The starting design is a 94-residue minibinder, modelled with its one strand paired against a strand of the target, a bacterial PqqD family chaperone of lasso peptide biosynthesis.

Target sequence: MTNIGMSTQIERNSEVVEALIDGETVMMDIESGNYYGLDLIATRIWQLIEKPLSVQAICSQLLSEYDVSEEQCHQDVIDFINQMAQVRTVTIA

Starting design: NRLRRSAFLYKLNSEEAAELREVFAELAEKRGKEIARKILNAGLKEFQKERKKESREYRRELQEQPDDPAAYLIDFLRRNLESFDEEEIEELLR

Structure prediction before any mutation:
């Protein structure tokens, strides 16, 4: 399990193909045979990392958009990034 | 606000995934990898659009796994290989 901190850079796996419909994302990695669905909040995080972005920057943007505590936001982003890295949709520095 | 669900993982049928990879590789050879990826993205978008329409009309309360896109995409890419001209591809990728 990669150790993720606030300065950790998050980058999309460029081989993943994705489509956005009605604020939800579906993604596919044909090499691994994995297919994923993201809800509205996960989709927003995915959009934010169109270019590499730190956990801190992701959190800062979400805090400006949603009514959530800083602590909860950090925890949720880290949990999400761990899930995405586990299924190879993102890479971590 | 809360982050309810982040991701929902599904694994494609292994034989269909292998066939999809082969058709994609053929498309990438013909049109270049970047164009091929955009075409695959367009096909996935169309599949998802059709799936949402069908799901609304034929809804099962306990069904949470998404439909498998592989067969749809294989057909979509093959039709592109056989039929689409450059103008149709531009419109598709718009």
């Amino acid at each position: 399990m990669t150790n993720i901190g606030m300065s950790t850079q998050i980058e999309r796996n460029s081989e993943v193909v994705e489509a956005l419909i009605d604020g939800e994302t579906v993604m596919m990695d044909i090499e691994s045979g994995n297919y994923y669905g993201l809800d509205l909040i996960a989709t927003r995080i995915w959009q934010l990392i169109e270019k590499p972005l730190s956990v801190q920057a992701i959190c800062s943007q979400l805090l400006s958009e949603y009514d959530v505590s800083e602590e909860q936001c950090h925890q949720d982003v880290i949990d999400f990034i761990n899930q995405m890295a586990q299924v190879r949709t993102v890479t971590i520095a | 606000n809360r982050l309810r669900r982040s991701a929902f993982l599904y694994k494609l049928n292994s034989e269909e995934a292998a066939e999809l990879r082969e058709v994609f590789a053929e498309l990438a050879e013909k049109r270049g990898k970047e164009i091929a990826r955009k075409i695959l993205n367009a096909g996935l978008k169309e599949f998802q659009k059709e799936r949402k329409k069908e799901s609304r009309e034929y809804r099962r309360e306990l069904q949470e796994q998404p439909d498998d896109p592989a067969a749809y995409l294989i057909d979509f890419l093959r039709r592109n290989l056989e039929s689409f001209d450059e103008e149709e591809i531009e419109e598709l990728l718009r």

Binder Phe8, Tyr10 and Leu12 make backbone hydrogen bonds with target Gly37, Tyr35 and Gly33. The binder's first two helices cover the target's sheet around Val17, Val26, Met28 and Ile30, while its N-terminal loop reaches the target's helices at Ile41, Asp76 and Phe80. Every structure and every effect on binding described here comes from computation, not experiment.

Trial 1 puts arginine in place of Leu12 and aspartate in place of Leu40. Per the model, the pair probably lowers affinity sharply. Both leucines pack on target Met28, with Leu12 also against target Gly33 and Leu40 against target Val17 and Ile30. The variant has no reliable pose, plausibly because charges are costly to bury on this nonpolar patch.

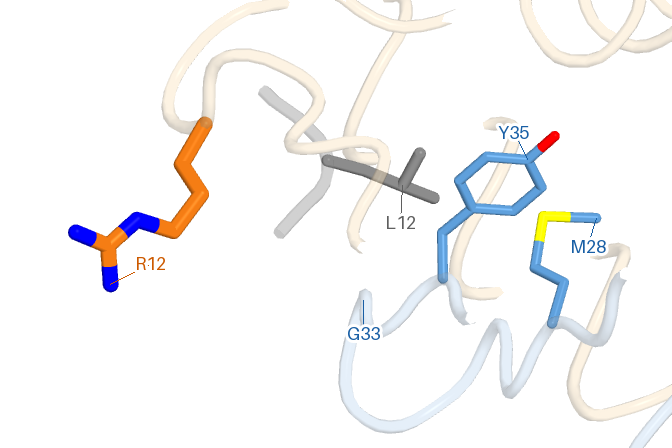
Arginine in place of Leu12, laid onto the earlier pose near target Met28, Gly33 and Tyr35, with the old side chain gray, the new one orange and target residues blue. In every panel, a dashed line is a polar contact in that particular model; only those that persist from model to model count as bonds in the text.

In trial 2, leucine in place of Arg4 and phenylalanine in place of Gln48, when added to the working design, shift predicted binding favorably. Arg4 only grazes target Asp39, whereas Leu4 settles among target Ile41, Ile45, Asp76 and Phe80. Phe48 keeps the glutamine's contacts with target Ile21 and Val26 and adds Tyr35. Either gain in nonpolar packing could be responsible, and both substitutions are carried forward.

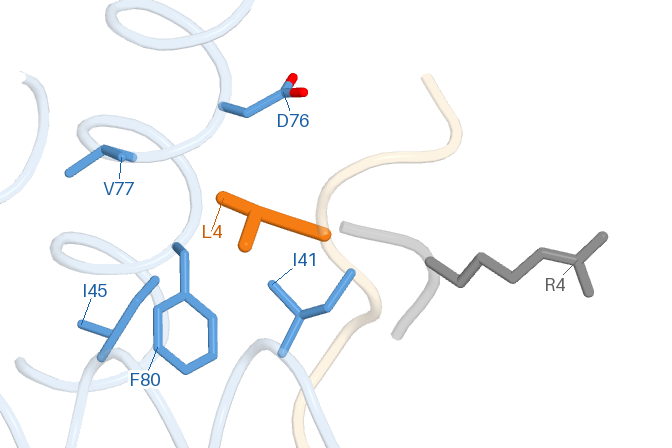
Leucine in place of Arg4 near target Ile41, Ile45 and Phe80, with the old binder laid onto the new pose.

The trial 3 variant, with phenylalanine in place of Leu4 and methionine in place of Arg21, loses much of its predicted affinity. No pose is dependable. A ring may be too bulky for the leucine's pocket, and methionine cannot supply the arginine's hydrogen bond to the backbone of target Ile30.

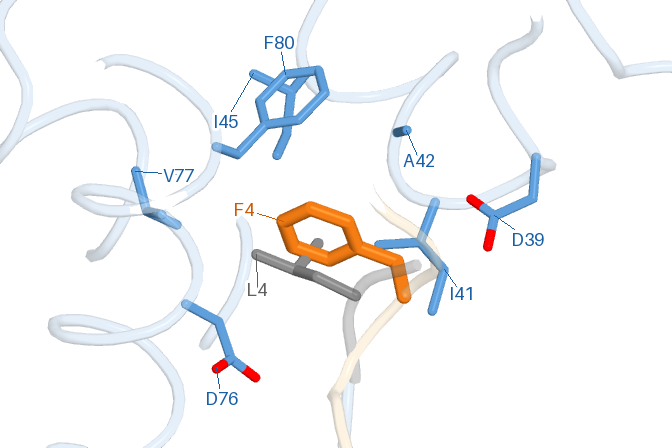
Phenylalanine in place of Leu4, near target Ile41, Ile45 and Phe80.

Under trial 4, arginine in place of Leu3 and proline in place of Lys11, the interface is expected to weaken. The model cannot place this variant with confidence. Leu3 lies against target Ile41, Tyr66, Val68 and Cys73, an unpromising setting for a charge. Lys11 makes little contact, but proline could distort the pairing strand.

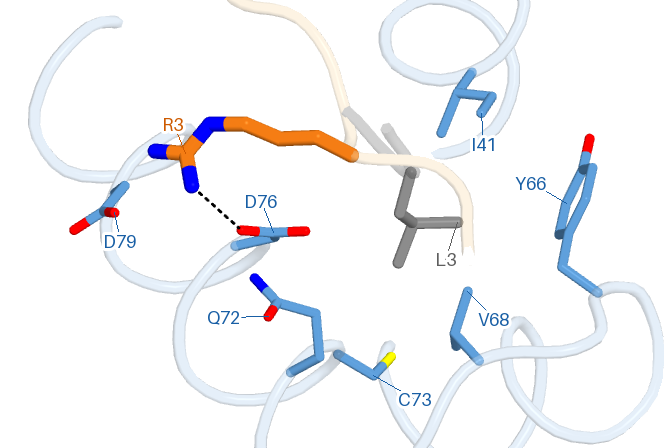
Arginine in place of Leu3, near target Ile41, Tyr66, Val68 and Cys73.

Trial 5 scores tyrosine in place of Phe8 with alanine in place of Arg21. Predicted verdict: loss. The pose becomes uncertain. Phe8 binds target Gly37 through its backbone, which tyrosine could equally do, so suspicion falls on alanine, too short to replace the arginine's hydrogen bond or its packing on target Ile30 and Glu31.

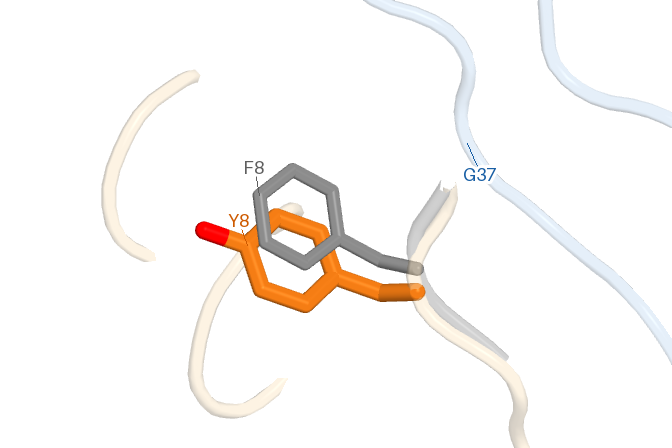
Tyrosine in place of Phe8, beside target Gly37.

Trial 6 has histidine in place of both Arg21 and Arg37, which per the model probably lowers affinity. Arg37 hydrogen bonds to the backbone of target Ser14, Glu15 and Val16, much as Arg21 does at target Ile30. Histidine is shorter and mostly uncharged, which may be why no convincing pose emerges.

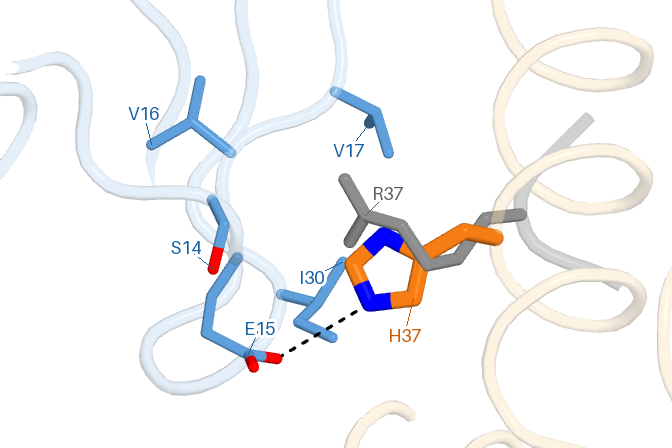
Histidine in place of Arg37, near target Ser14, Glu15 and Val16.

In trial 7, proline in place of Leu4 and asparagine in place of Lys11 shift predicted binding unfavorably. Pro4 retains target Ile41 but gives up Ile45, Asp76 and Phe80, while position 11 stays marginal. The vacated pocket is the likelier cause.

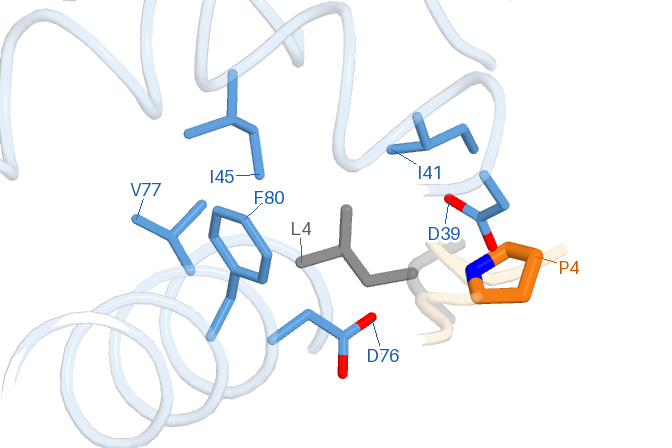
Proline in place of Leu4, near target Ile41, Ile45, Asp76 and Phe80.

The trial 8 variant, with valine in place of Leu9 and isoleucine in place of Leu20, loses predicted affinity. Leu9 rests on target Asn34 and Tyr36, and Leu20 on target Ile30. Branching nearer the backbone may spoil either fit, but without a trustworthy pose the cause stays open.

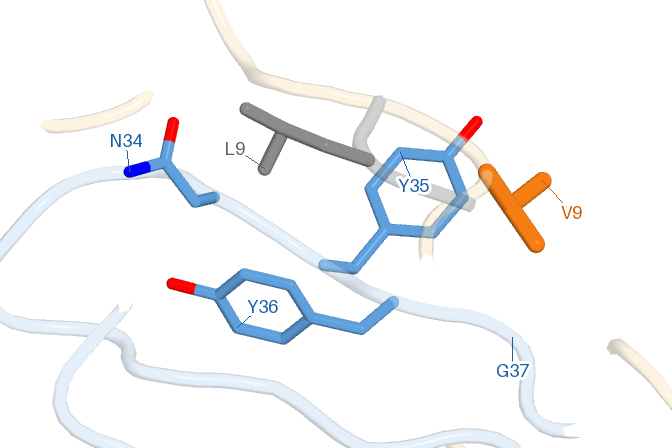
Valine in place of Leu9, laid onto the earlier pose near target Asn34 and Tyr36.

Under trial 9, glycine in place of Ala70 and arginine in place of Glu91, the modelled interface becomes stronger. Neither position touches the target consistently, before or after, so the contacts do not explain the gain. Both substitutions join the working design.

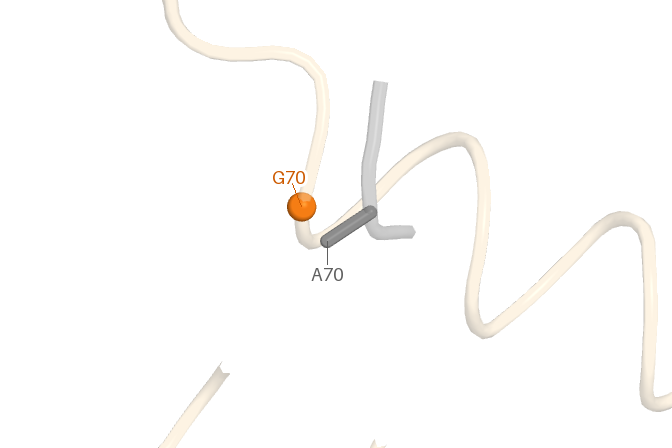
Glycine in place of Ala70, with no target residue close enough to draw.

Trial 10 scores isoleucine in place of Arg5 with phenylalanine in place of Arg59. Predicted verdict: large gain. Arg5 offers a backbone hydrogen bond to target Asp39, whereas Ile5 fills the pocket lined by target Ile41, Ala42, Ile45, Val77 and Phe80. Leu4 withdraws from it, and binder Ser6 now pairs backbone to backbone with target Asp39. Phe59 packs on target Val26 and Gly37, where the arginine has no lasting contact. Both substitutions cover nonpolar surface, so the credit cannot be divided, and both are kept.

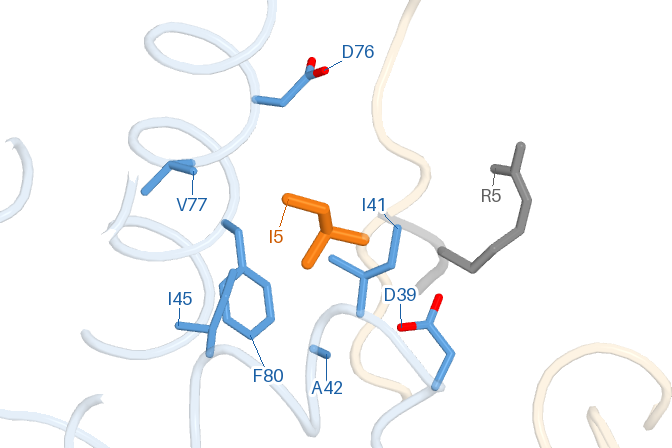
Isoleucine in place of Arg5, among target Ile41, Ala42, Ile45, Val77 and Phe80.

Trial 11 puts tyrosine in place of both Arg37 and Phe59. Per the model, this probably lowers affinity a great deal. Tyr37 still touches target Val17 but loses the hydrogen bonds to the backbone of target Ser14, Glu15 and Val16. Tyr59 leaves target Val26 and lies against Glu24, Gly37, Leu38 and Asp39. Binder Arg21 also loses its bond to target Ile30, so the damage appears to spread.

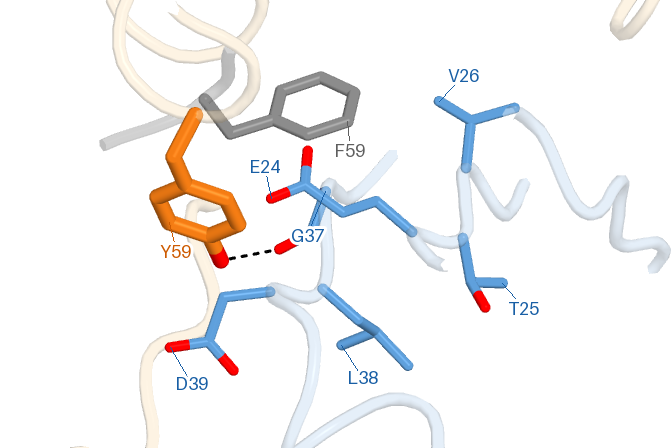
Tyrosine in place of Phe59, near target Glu24, Val26, Gly37 and Asp39.

In trial 12, glutamate in place of Ser6 and tyrosine in place of Arg56 move predicted binding in an unfavorable direction. Glu6 preserves the backbone bonds to target Asp39, but trades the serine's side-chain hydrogen bond for a negative charge beside that aspartate. Repulsion is a reasonable explanation, since position 56 hardly meets the target in either form.

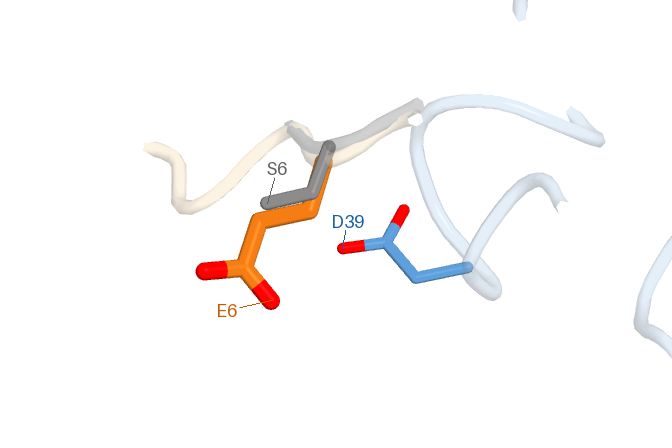
Glutamate in place of Ser6, beside target Asp39.

The trial 13 variant, with asparagine in place of Leu12 and leucine in place of Phe24, suffers a large loss of predicted affinity. Asn12 keeps target Tyr35 but loses the packing on Met28 and Gly33, along with the backbone bond to Gly33. Leu24 still meets target Ile30, which points toward the loosened end of the strand as the problem.

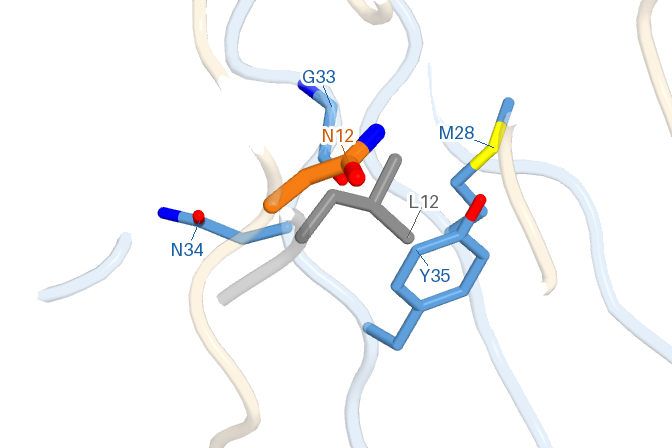
Asparagine in place of Leu12, near target Met28, Gly33 and Tyr35.

Under trial 14, tyrosine in place of Leu12 and valine in place of Leu40, the interface is predicted to become weaker. Val40 maintains contact with target Val17, but Tyr12 gives up target Met28 and Gly33 just as asparagine does. With charged, small polar and aromatic replacements all appearing in losing pairs, position 12 seems to need leucine's shape as well as its nonpolar character.

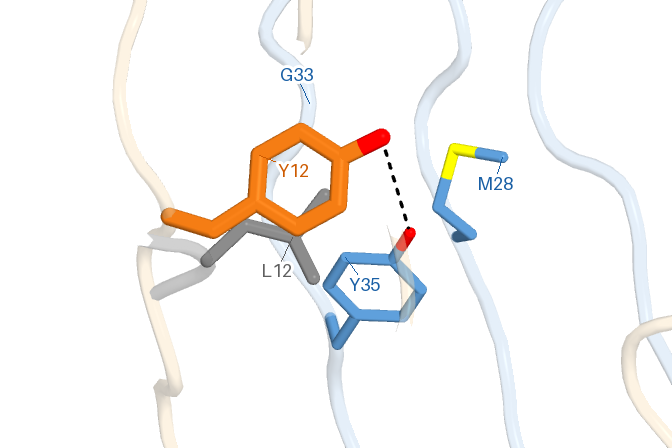
Tyrosine in place of Leu12, near target Met28, Gly33 and Tyr35.

Trial 15 scores methionine in place of Leu4 with lysine in place of Asn41. Predicted verdict: gain. Position 4 now only skims target Asp39 and Ile41 with either side chain. Lys41 gives up the asparagine's packing on target Val17 and its bond to the Glu18 backbone, but forms a salt bridge with Glu18 and packs on Ala19. That charge pairing is the more plausible source, and both substitutions are carried forward.

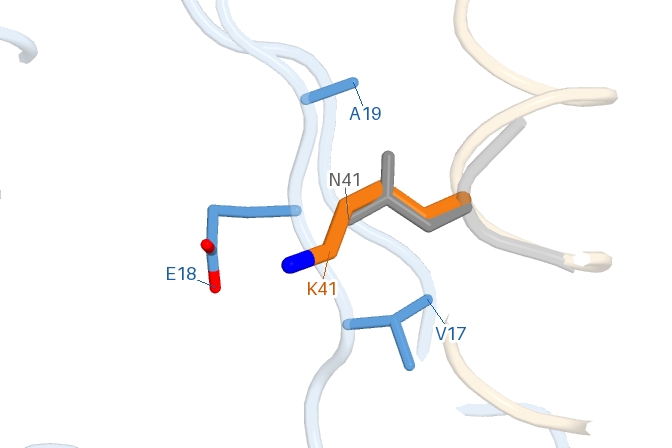
Lysine in place of Asn41, near target Val17, Glu18 and Ala19.

Trial 16 puts tyrosine in place of Phe8 and isoleucine in place of Leu9. Per the model, the pair probably leaves affinity about the same. Tyr8 retains the backbone bond to target Gly37, which adds to the case against Ala21 in trial 5. Ile9 stays on target Tyr36 and exchanges Asn34 for Gln83 and Val87, apparently an even trade. Neither is adopted.

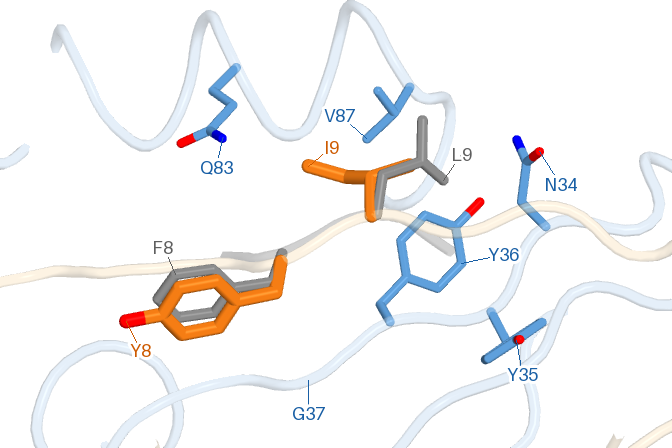
Isoleucine in place of Leu9 and tyrosine in place of Phe8, near target Asn34, Tyr36, Gly37, Gln83 and Val87.

In trial 17, leucine in place of Met4 and leucine in place of Ile35 leave predicted binding roughly where it was. Position 4 remains peripheral and position 35 stays off the interface. Restoring Leu4 at no evident cost supports Lys41 as the source of the gain in trial 15. The working design is unchanged.

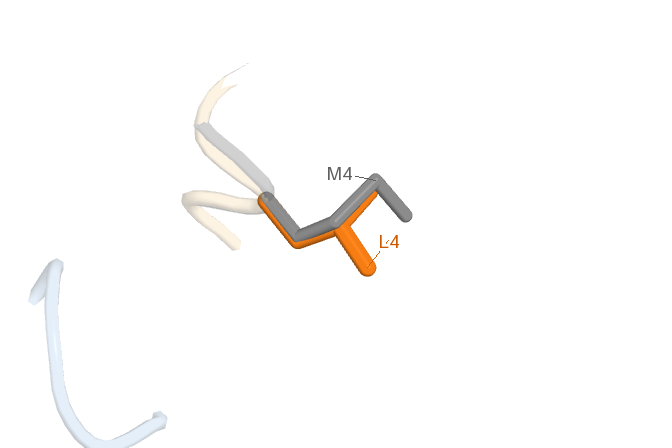
Leucine in place of Met4, with no target residue close enough to draw.

The best design is therefore the one from trial 15, carrying Met4, Ile5, Lys41, Phe48, Phe59, Gly70 and Arg91. It has a confidently modelled interface and is predicted to bind far better than the start.

Final design: NRLMISAFLYKLNSEEAAELREVFAELAEKRGKEIARKILKAGLKEFFKERKKESREYFRELQEQPDDPGAYLIDFLRRNLESFDEEEIERLLR

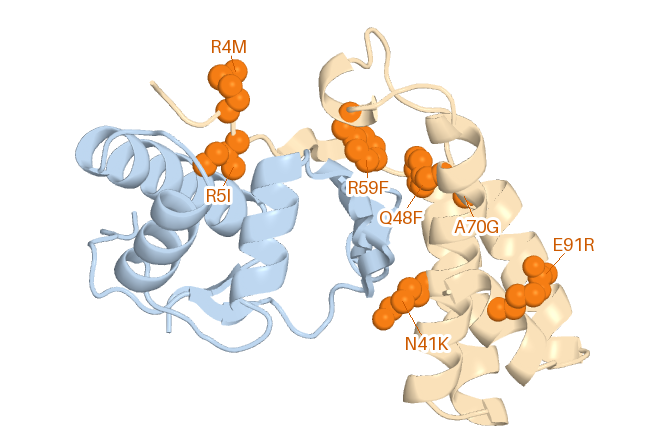
The whole final complex, with the target pale blue, the binder pale orange and side chains that differ from the start as orange spheres.

The predictions favor a binder that pairs its strand with the target from Gly33 to Asp39 and anchors both ends with aliphatic side chains. At one end, binder Ile5 fills the pocket between target Ile41, Ile45 and Phe80, with Leu3 alongside on target Tyr66 and Val68. At the other, binder Leu12 sits on target Met28. Phenylalanines at binder positions 48 and 59 suit the surface around target Val26.

Around this core, the predictions favor arginines at binder positions 21 and 37 to reach target backbone, lysine at 41 to pair with target Glu18, and serine at 6 beside target Asp39. Binder position 8, and position 4 once Ile5 holds the pocket, appear more forgiving. Although the substitutions all come in pairs, the modelled losses argue against putting charge on the nonpolar patches, placing an acid next to target Asp39, or replacing binder Leu12, Arg21 or Arg37.